How does a nanobody grip a mostly helical surface where flexible, oily methionines lie among polar and charged side chains? It has to cover the nonpolar atoms while leaving the polar ones with water or a hydrogen-bond partner. That is the problem posed by this site on a hemerythrin-like domain-containing protein from Pseudomonadota. All structures and binding outcomes here are computed, not measured.

Target: MSTIVDFLGADHRACDDLFASAEAAAAQKNWDSARTLFTRFHEAMEHHLTMEEEVLFPAFEKRPGMAAGPTQVMRSEHVQMRGLMDDMANAVAASNRDGYLGLSETLNMLMQQHNLKEENMLYPMSDQVLNSERDGLIRTMEGMAR

Starting nanobody: QLQLVESGGGLVQPGGSLRLSCEASGFISRVYFDGWYRQAPGKQRELVAFIIGEGKINYADSVKGRFTISRDNAKNTVYLQMNSLRPEDTAIYYCAKWVYGEDGDYLLSSFYWGKGTPVTVSS

This is the structural model for those sequences.
Amino acid sequence: MSTIVDFLGADHRACDDLFASAEAAAAQKNWDSARTLFTRFHEAMEHHLTMEEEVLFPAFEKRPGMAAGPTQVMRSEHVQMRGLMDDMANAVAASNRDGYLGLSETLNMLMQQHNLKEENMLYPMSDQVLNSERDGLIRTMEGMAR
Amino acid sequence: QLQLVESGGGLVQPGGSLRLSCEASGFISRVYFDGWYRQAPGKQRELVAFIIGEGKINYADSVKGRFTISRDNAKNTVYLQMNSLRPEDTAIYYCAKWVYGEDGDYLLSSFYWGKGTPVTVSS
């Protein structure tokens, strides 16, 4: 069975691939592709955040001494990421290359720092403190509709 | 800007002990997480022990009962006492720290790595 680090880290990689593809399409002014790829990225990212917010974070937050911890920071960064993705959706719909690329640069910086904190700290901590629940949590997240 | 420097590594025989220190220098705001990681050659970095918040401590199963993490806030130093060392404990050991920003806003938090201190457990 997979670990939380492996499962959600792989999902980070899948989101990163879609993000890069959408950015390349926008940079080349391939707007039909950019809209399609950004939509896939946006949906994949929303699914990722939802798995964390509905399954992982609540399980982590229920452990004694874990409330108001790393998950509060992650939830706040999720709000910022959603705001950037909403703005990028508007930019790609408007075929606004410079707007999209500027937002893409900002989101990339936020995602890199966010993902590093999760992959280096939150996910390994979750694998240790939620060890007995781990397989059930992963199965629940795998079963969530995209 | 926060800098972390590990010390206390070296060569030790199986069954021996070492005490690693992680000294922080620079401005330190409220600390959220202190952790020790290790990375053996060709392996992924592994979280070994951590202190979160006001003192909740956890250990990886592979070191439980042998390693002890502690913190001296007056010295801005985190320790890892390693007892009953085994050859499989051979690795570069890194400390890491997650701190809130200067104004206490959790949105300005930062994660810092030390440079690493090598530990070799060998006959």

Residues are numbered sequentially along each chain, not by an antibody scheme. Each variant is made from the running best, initially the starting nanobody.

Which way does N58M shift predicted affinity for the target?

Result: Downward; affinity likely drops. In the binder's CDR2 loop, Asn58 hydrogen-bonds to target Gln128 and rests against Val129. Methionine loses that bond and only grazes target Met66 and Val129, which suggests that a small amide suits this spot better.

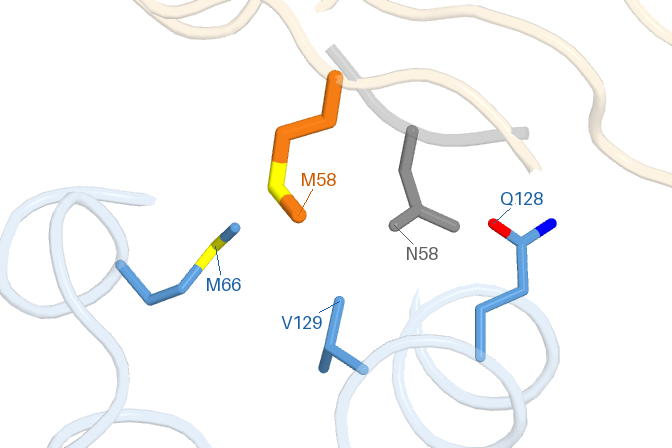
N58M beside target Met66, Gln128 and Val129, with the old side chain gray, the new one orange and target residues blue. The close-ups each come from a single predicted structure, whose polar contacts are dashed; the text goes by what most predictions agree on, which may be fewer bonds.

How does binding shift, if at all, with N58Y?

Result: It is predicted to shift downward. Tyrosine does settle against target Met66 and Val129, but it too gives up the bond to Gln128. Extra nonpolar contact apparently does not make up for losing the asparagine.

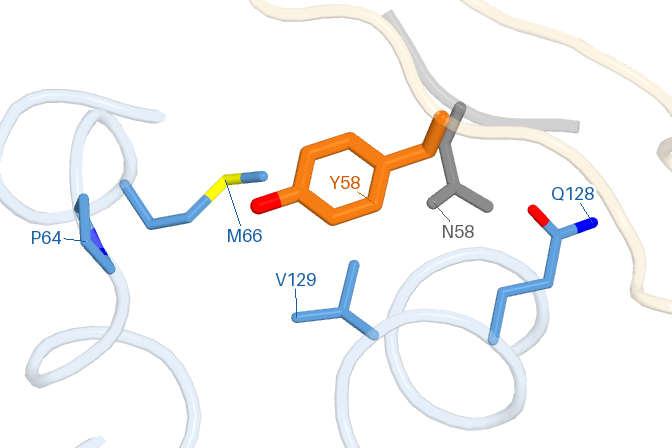
N58Y with target Pro64, Met66, Gln128 and Val129.

What happens to binding when the binder carries F50I/I52L/Y106D?

Result: Predicted binding deteriorates sharply, and the binder cannot be placed reliably. Beforehand, Phe50 and Ile52 in CDR2 cover target Met66, Pro70, Met125 and Val129, while Tyr106 in CDR3 lies on Gln72, Val73 and Ser76. Removing aromatic rings and adding a charge may undo this packing, though no single mutation can be blamed.

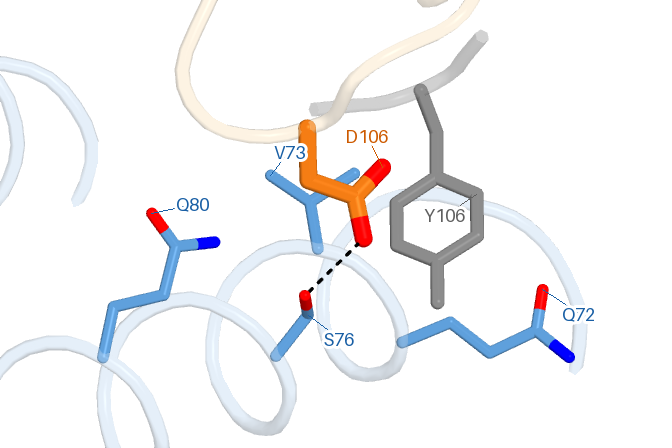
Y106D with target Gln72, Val73, Ser76 and Gln80.

Claim: F33W/Y106F is predicted to bind better than the running best. Agree or disagree?

Result: Disagree; it is modelled to bind worse. In CDR1, Trp33 meets the same target residues as phenylalanine, Met121 and Met125, so its bulk reaches nothing new. Binder Phe106 keeps target Gln72 and Val73 but loses Ser76, and binder Ile52 leaves Pro70.

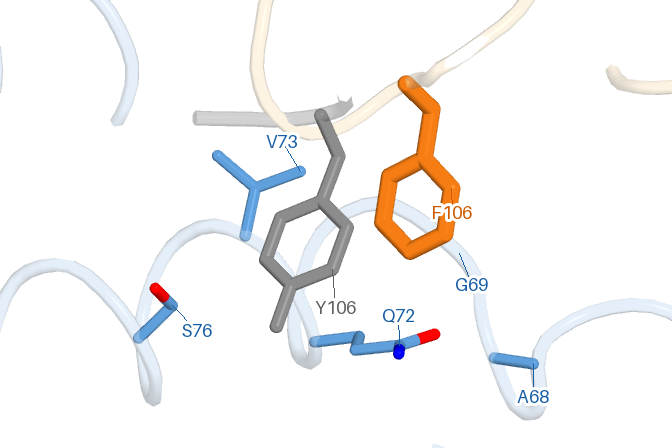
Y106F with target Gly69, Gln72, Val73 and Ser76.

Were the binder to carry Y106F alone, how would it fare?

Result: On par with the running best, by prediction. The ring moves to target Gly69 and Pro70 while keeping Val73. Binder Ile52 loses some packing and Asn58 its hydrogen bond, so that bond is not indispensable in every pose. The tyrosine hydroxyl seems expendable, pointing to Trp33 as the likelier liability in the previous pair.

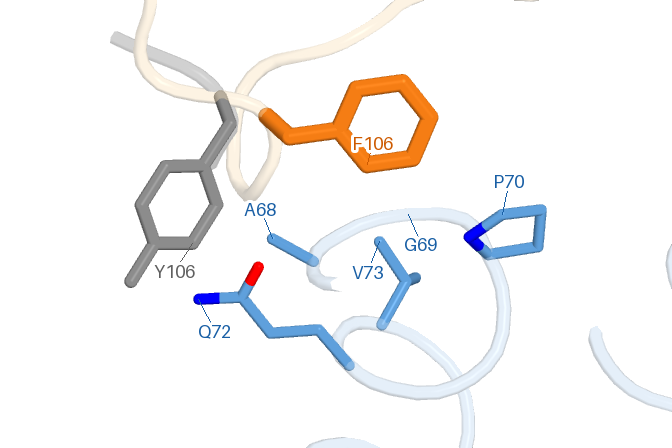
Y106F near target Gly69, Pro70 and Val73, with the old binder laid onto the new pose.

In which direction does Y32V/F50N/W98Y move affinity?

Result: Steeply downward in the prediction, with no trustworthy bound arrangement. In the running best, Trp98 of CDR3 spans target Pro70, Val73, Met74, Lys117 and Met121, and Tyr32 of CDR1 touches Gly69. Replacing binder Phe50 with a polar amide beside target Met125 and Val129 is plausibly costly, but the effects cannot be separated.

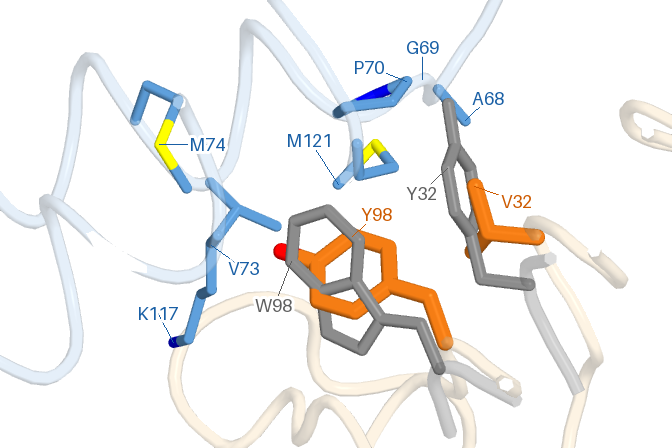
W98Y and Y32V with target Gly69, Pro70, Val73, Met74, Lys117 and Met121.

Does binding shift with D105G, and if so, how?

Result: It shifts upward in the model, and this variant becomes the running best. Neither aspartate nor glycine at this CDR3 position touches the target steadily. Its neighbours rearrange, however: binder Tyr106 trades target Val73 and Ser76 for Met109, and binder Leu107 gains target Gln113. Glycine's flexibility, or the removal of a charge, may let the loop settle differently.

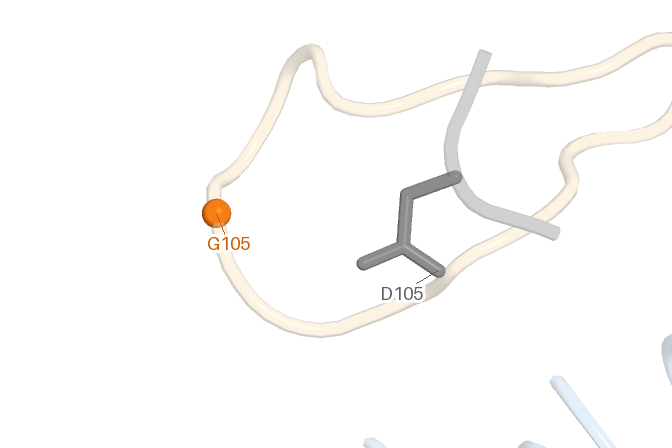
D105G, with the old binder laid onto the new pose and no target residue close enough to draw.

What becomes of binding with F33W/L108K?

Result: It is expected to deteriorate greatly. Leu108 in CDR3 lies along target Ser76, Glu77 and Gln80, whereas lysine finds no stable partner, despite the glutamate. The new contacts of binder Tyr106 and Leu107 vanish too, and Trp33 again reaches only target Met121 and Met125. Leucine may brace the loop, although either mutation could contribute.

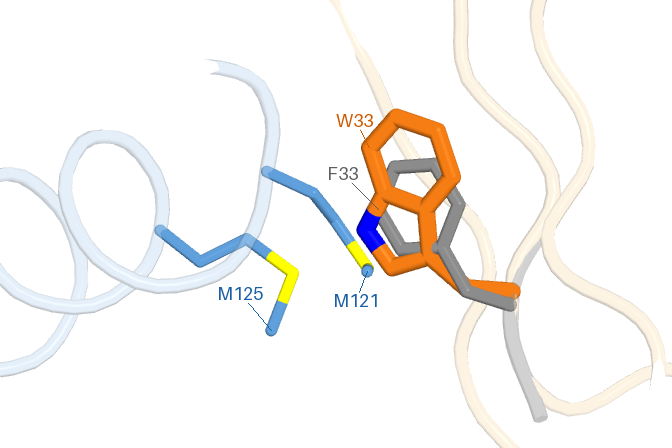
F33W with target Met121 and Met125.

Claim: I52Y/F111D improves predicted binding over the running best. Agree or disagree?

Result: Disagree; the two are computed to be about equal, so the pair is not kept. Binder Tyr52 holds target Met66 and Met125 and exchanges Phe60 for Val129. In CDR3, Asp111 retains target Met121 but loses Leu116 and Lys117. A new backbone hydrogen bond from binder Ala60 to target Gln128 may help offset the losses.

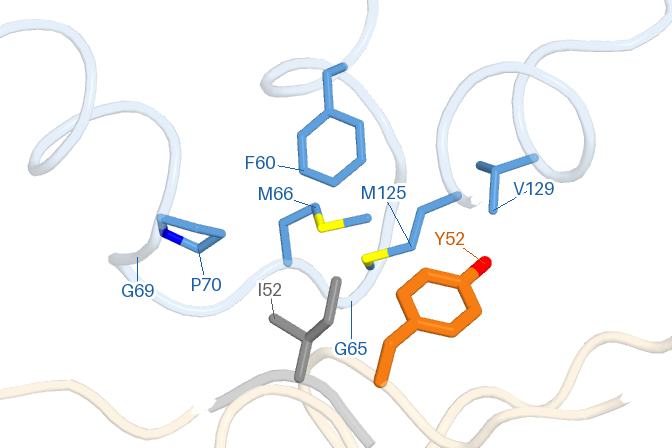
I52Y with target Phe60, Met66, Met125 and Val129.

How would a binder carrying N58Y/W98V/L107N fare against the running best?

Result: Worse, the prediction says. Binder Tyr58 again forfeits the bond to target Gln128. The short Val98 keeps target Lys117 and Met121 but no longer reaches Pro70, Val73, Met74 or Leu122. Binder Asn107 swaps packing against target Gln113 for a hydrogen bond to Ser76, seemingly too little compensation.

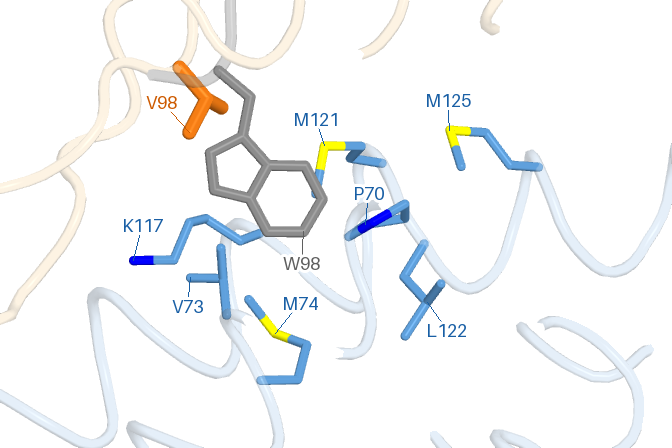
W98V with target Pro70, Val73, Met74, Lys117, Met121 and Leu122.

Which way does Y32F/K56T shift affinity?

Result: Upward; predicted affinity rises, and both mutations join D105G in the running best. Binder Phe32 keeps target Val73 and adds Gly69. In CDR2, Thr56 stays on target Gly65 but releases Met66, which binder Phe50 now touches. Shedding a hydroxyl and a charge may suit this largely nonpolar stretch, though neither change is tested alone.

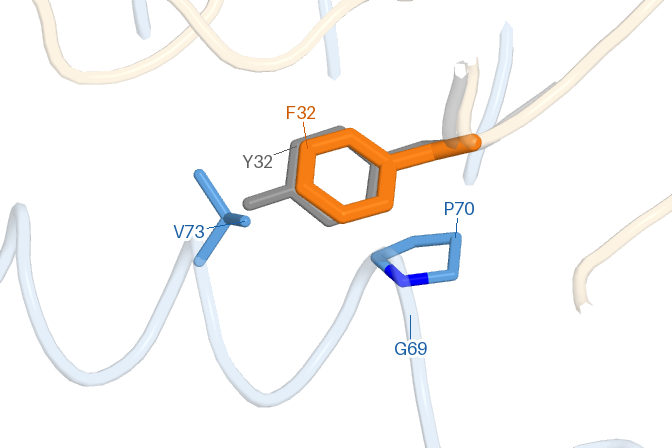
Y32F with target Gly69, Pro70 and Val73.

How, if at all, does F33I change binding?

Result: Modelled binding stays about level, and Phe33 is retained. Isoleucine still covers target Met121 and Met125 and adds Pro70, while nearby contacts are both gained and lost. In this setting a hydrophobic side chain seems sufficient, even without a ring.

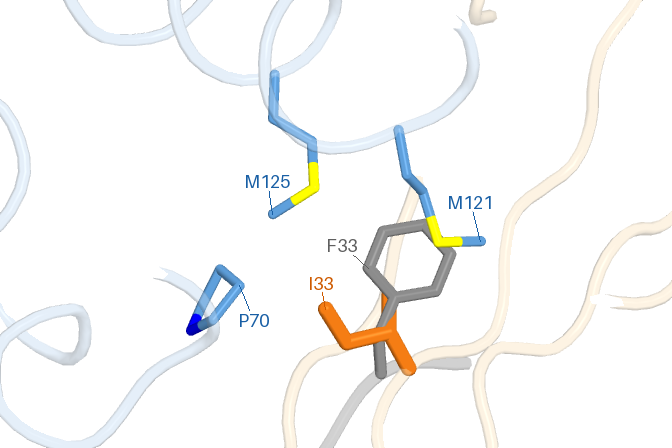
F33I with target Pro70, Met121 and Met125.

What happens to binding when the binder carries V31R?

Result: It is predicted to deteriorate. This CDR1 position has no lasting contact with the target as valine or arginine. Among other shifts, binder Tyr106 loses its backbone hydrogen bond to target Gln80, but the contacts offer no direct explanation.

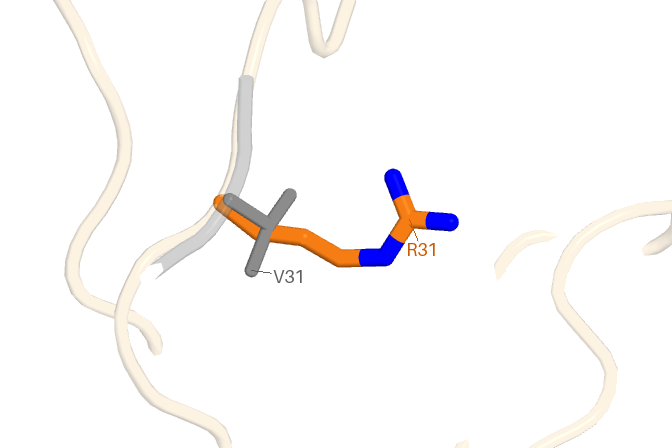
V31R, with no target residue near enough to draw.

Claim: F33Y/F50L/L108V is a better predicted binder than the running best. Agree or disagree?

Result: Disagree; it is computed to bind far worse. Binder Tyr33 preserves the contacts with target Met121 and Met125 but brings a hydroxyl to oily surroundings. Binder Leu50 keeps target Met125 and loses Met66, and Val108 lets go of target Ser76, Glu77 and Gln80. The smaller side chains may simply lack the reach.

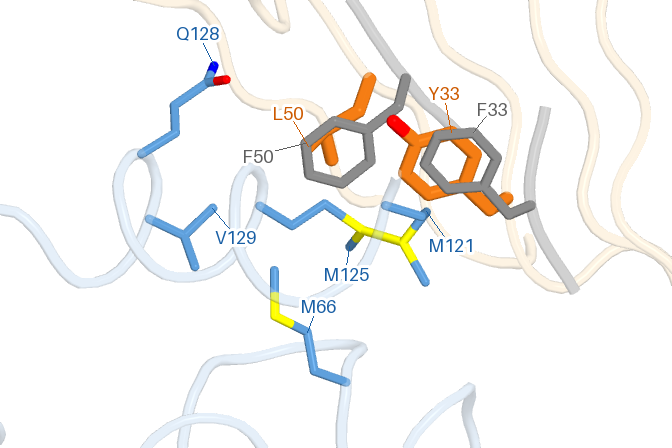
F50L and F33Y with target Met66, Met121, Met125 and Val129.

Were the binder to carry V31R/W98L/F111L, how would it fare?

Result: Far better in the prediction, and all three mutations enter the running best. Binder Leu98 keeps target Pro70, Lys117 and Met121 while giving up Met74 and Leu122. Binder Leu111 keeps Lys117 and Met121 but leaves Asn120. Meanwhile CDR2 gains contacts: Phe50 with target Val129, Ile52 with Gly69, and Thr56 with Met66.

Arg31 still has no steady partner and is unfavorable alone, so the leucines are the likelier source of the gain. Trimming the bulky rings may let the rest of the binder seat better.

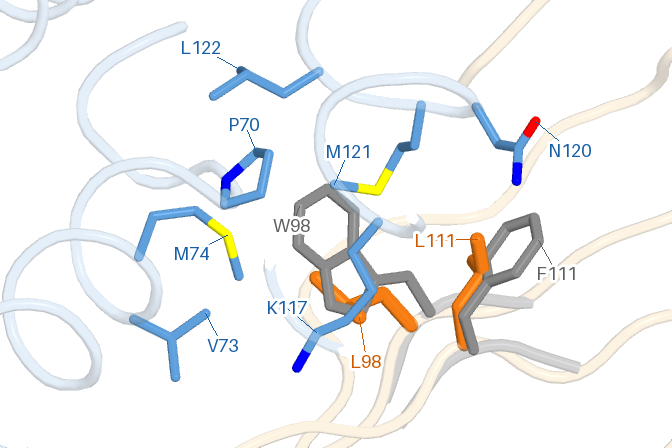
W98L and F111L with target Pro70, Met74, Lys117, Asn120 and Met121.

In which direction does L107N/L111W shift affinity?

Result: Neither; predicted affinity is about unchanged, and the running best stands. Binder Leu107 sits against target Leu110 and Gln113, whereas asparagine only brushes that area. Binder Trp111 adds target Leu116 and Asn120 to Lys117 and Met121, perhaps balancing the loss.

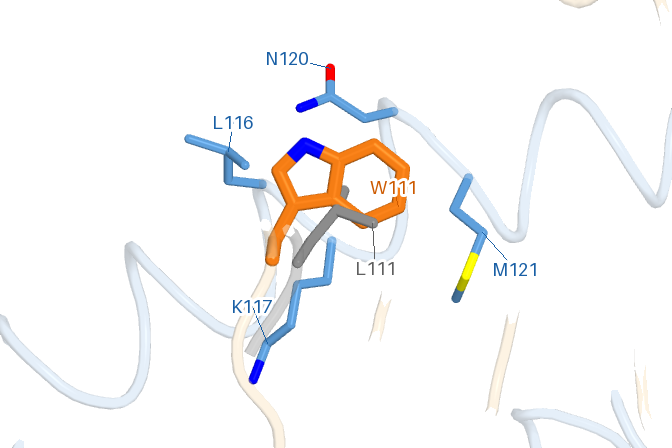
L111W with target Leu116, Lys117, Asn120 and Met121.

How does binding shift, if at all, with F33I/L107V?

Result: It shifts downward in the model. This time binder Ile33 loses target Met125, lying instead on Gly69, Pro70 and Met121. Binder Val107 leaves target Leu110 and Gln113 and merely skims Ser76 and Gln80, and binder Thr56 loses its bond to the Gly65 backbone. The earlier tolerance of Ile33 may not carry over, so either mutation could be responsible.

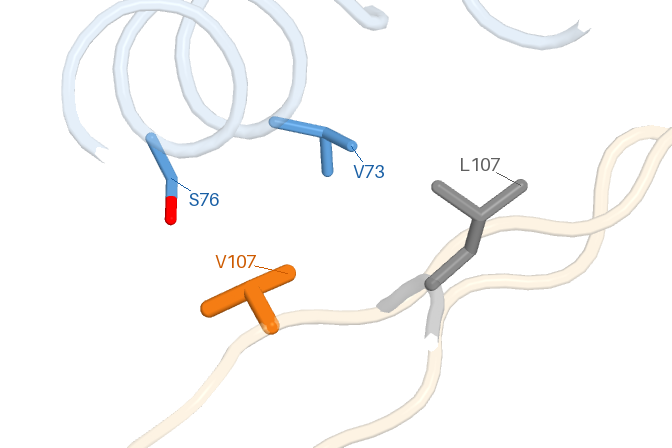
L107V near target Val73 and Ser76, with the old binder laid onto the new pose.

The best design overall carries V31R/Y32F/K56T/W98L/D105G/F111L. It is predicted to bind far better than the start, with a confidently modelled interface.

Final nanobody: QLQLVESGGGLVQPGGSLRLSCEASGFISRRFFDGWYRQAPGKQRELVAFIIGEGTINYADSVKGRFTISRDNAKNTVYLQMNSLRPEDTAIYYCAKLVYGEDGGYLLSSLYWGKGTPVTVSS

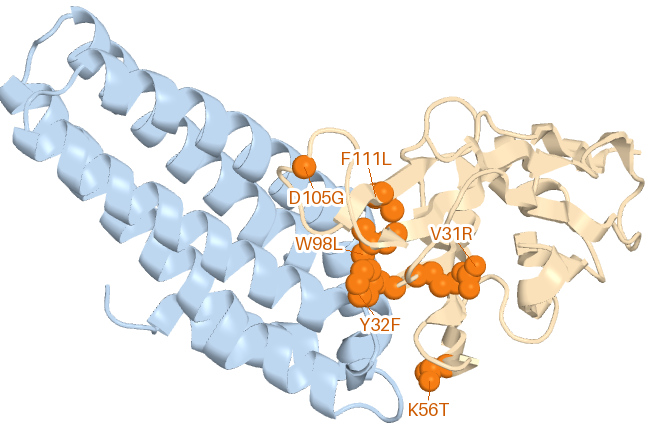
The final complex, with the target pale blue, the binder pale orange and side chains that differ from the start as orange spheres.

What does this target want from a binder?

The predictions favor well-fitted hydrophobic cover for its methionines. Binder Phe33, Phe50 and Ile52 lie over target Met66, Met121 and Met125, with Phe32 nearby on Val73. Leucines at binder positions 98 and 111, introduced together, meet target Lys117 and Met121 and suggest that fit matters more than bulk. Elsewhere in CDR3, the predictions favor glycine at 105 and leucines at 107 and 108, which reach target Leu110 and Gln113, and Ser76, Glu77 and Gln80, respectively.

Hydrogen bonds complete the modelled interface: binder Asn58 and the Leu47 backbone with target Gln128, binder Ser109 with target Glu77 and Lys117, and binder Tyr37 and Thr56 with the target backbone at Asn120 and Gly65.

The predictions disfavor methionine or tyrosine at binder position 58, and arginine at 31 on its own. With less certainty, because these mutations come only in combinations, they also argue against tryptophan at 33, smaller or polar replacements for Phe50, and lysine or valine at 108.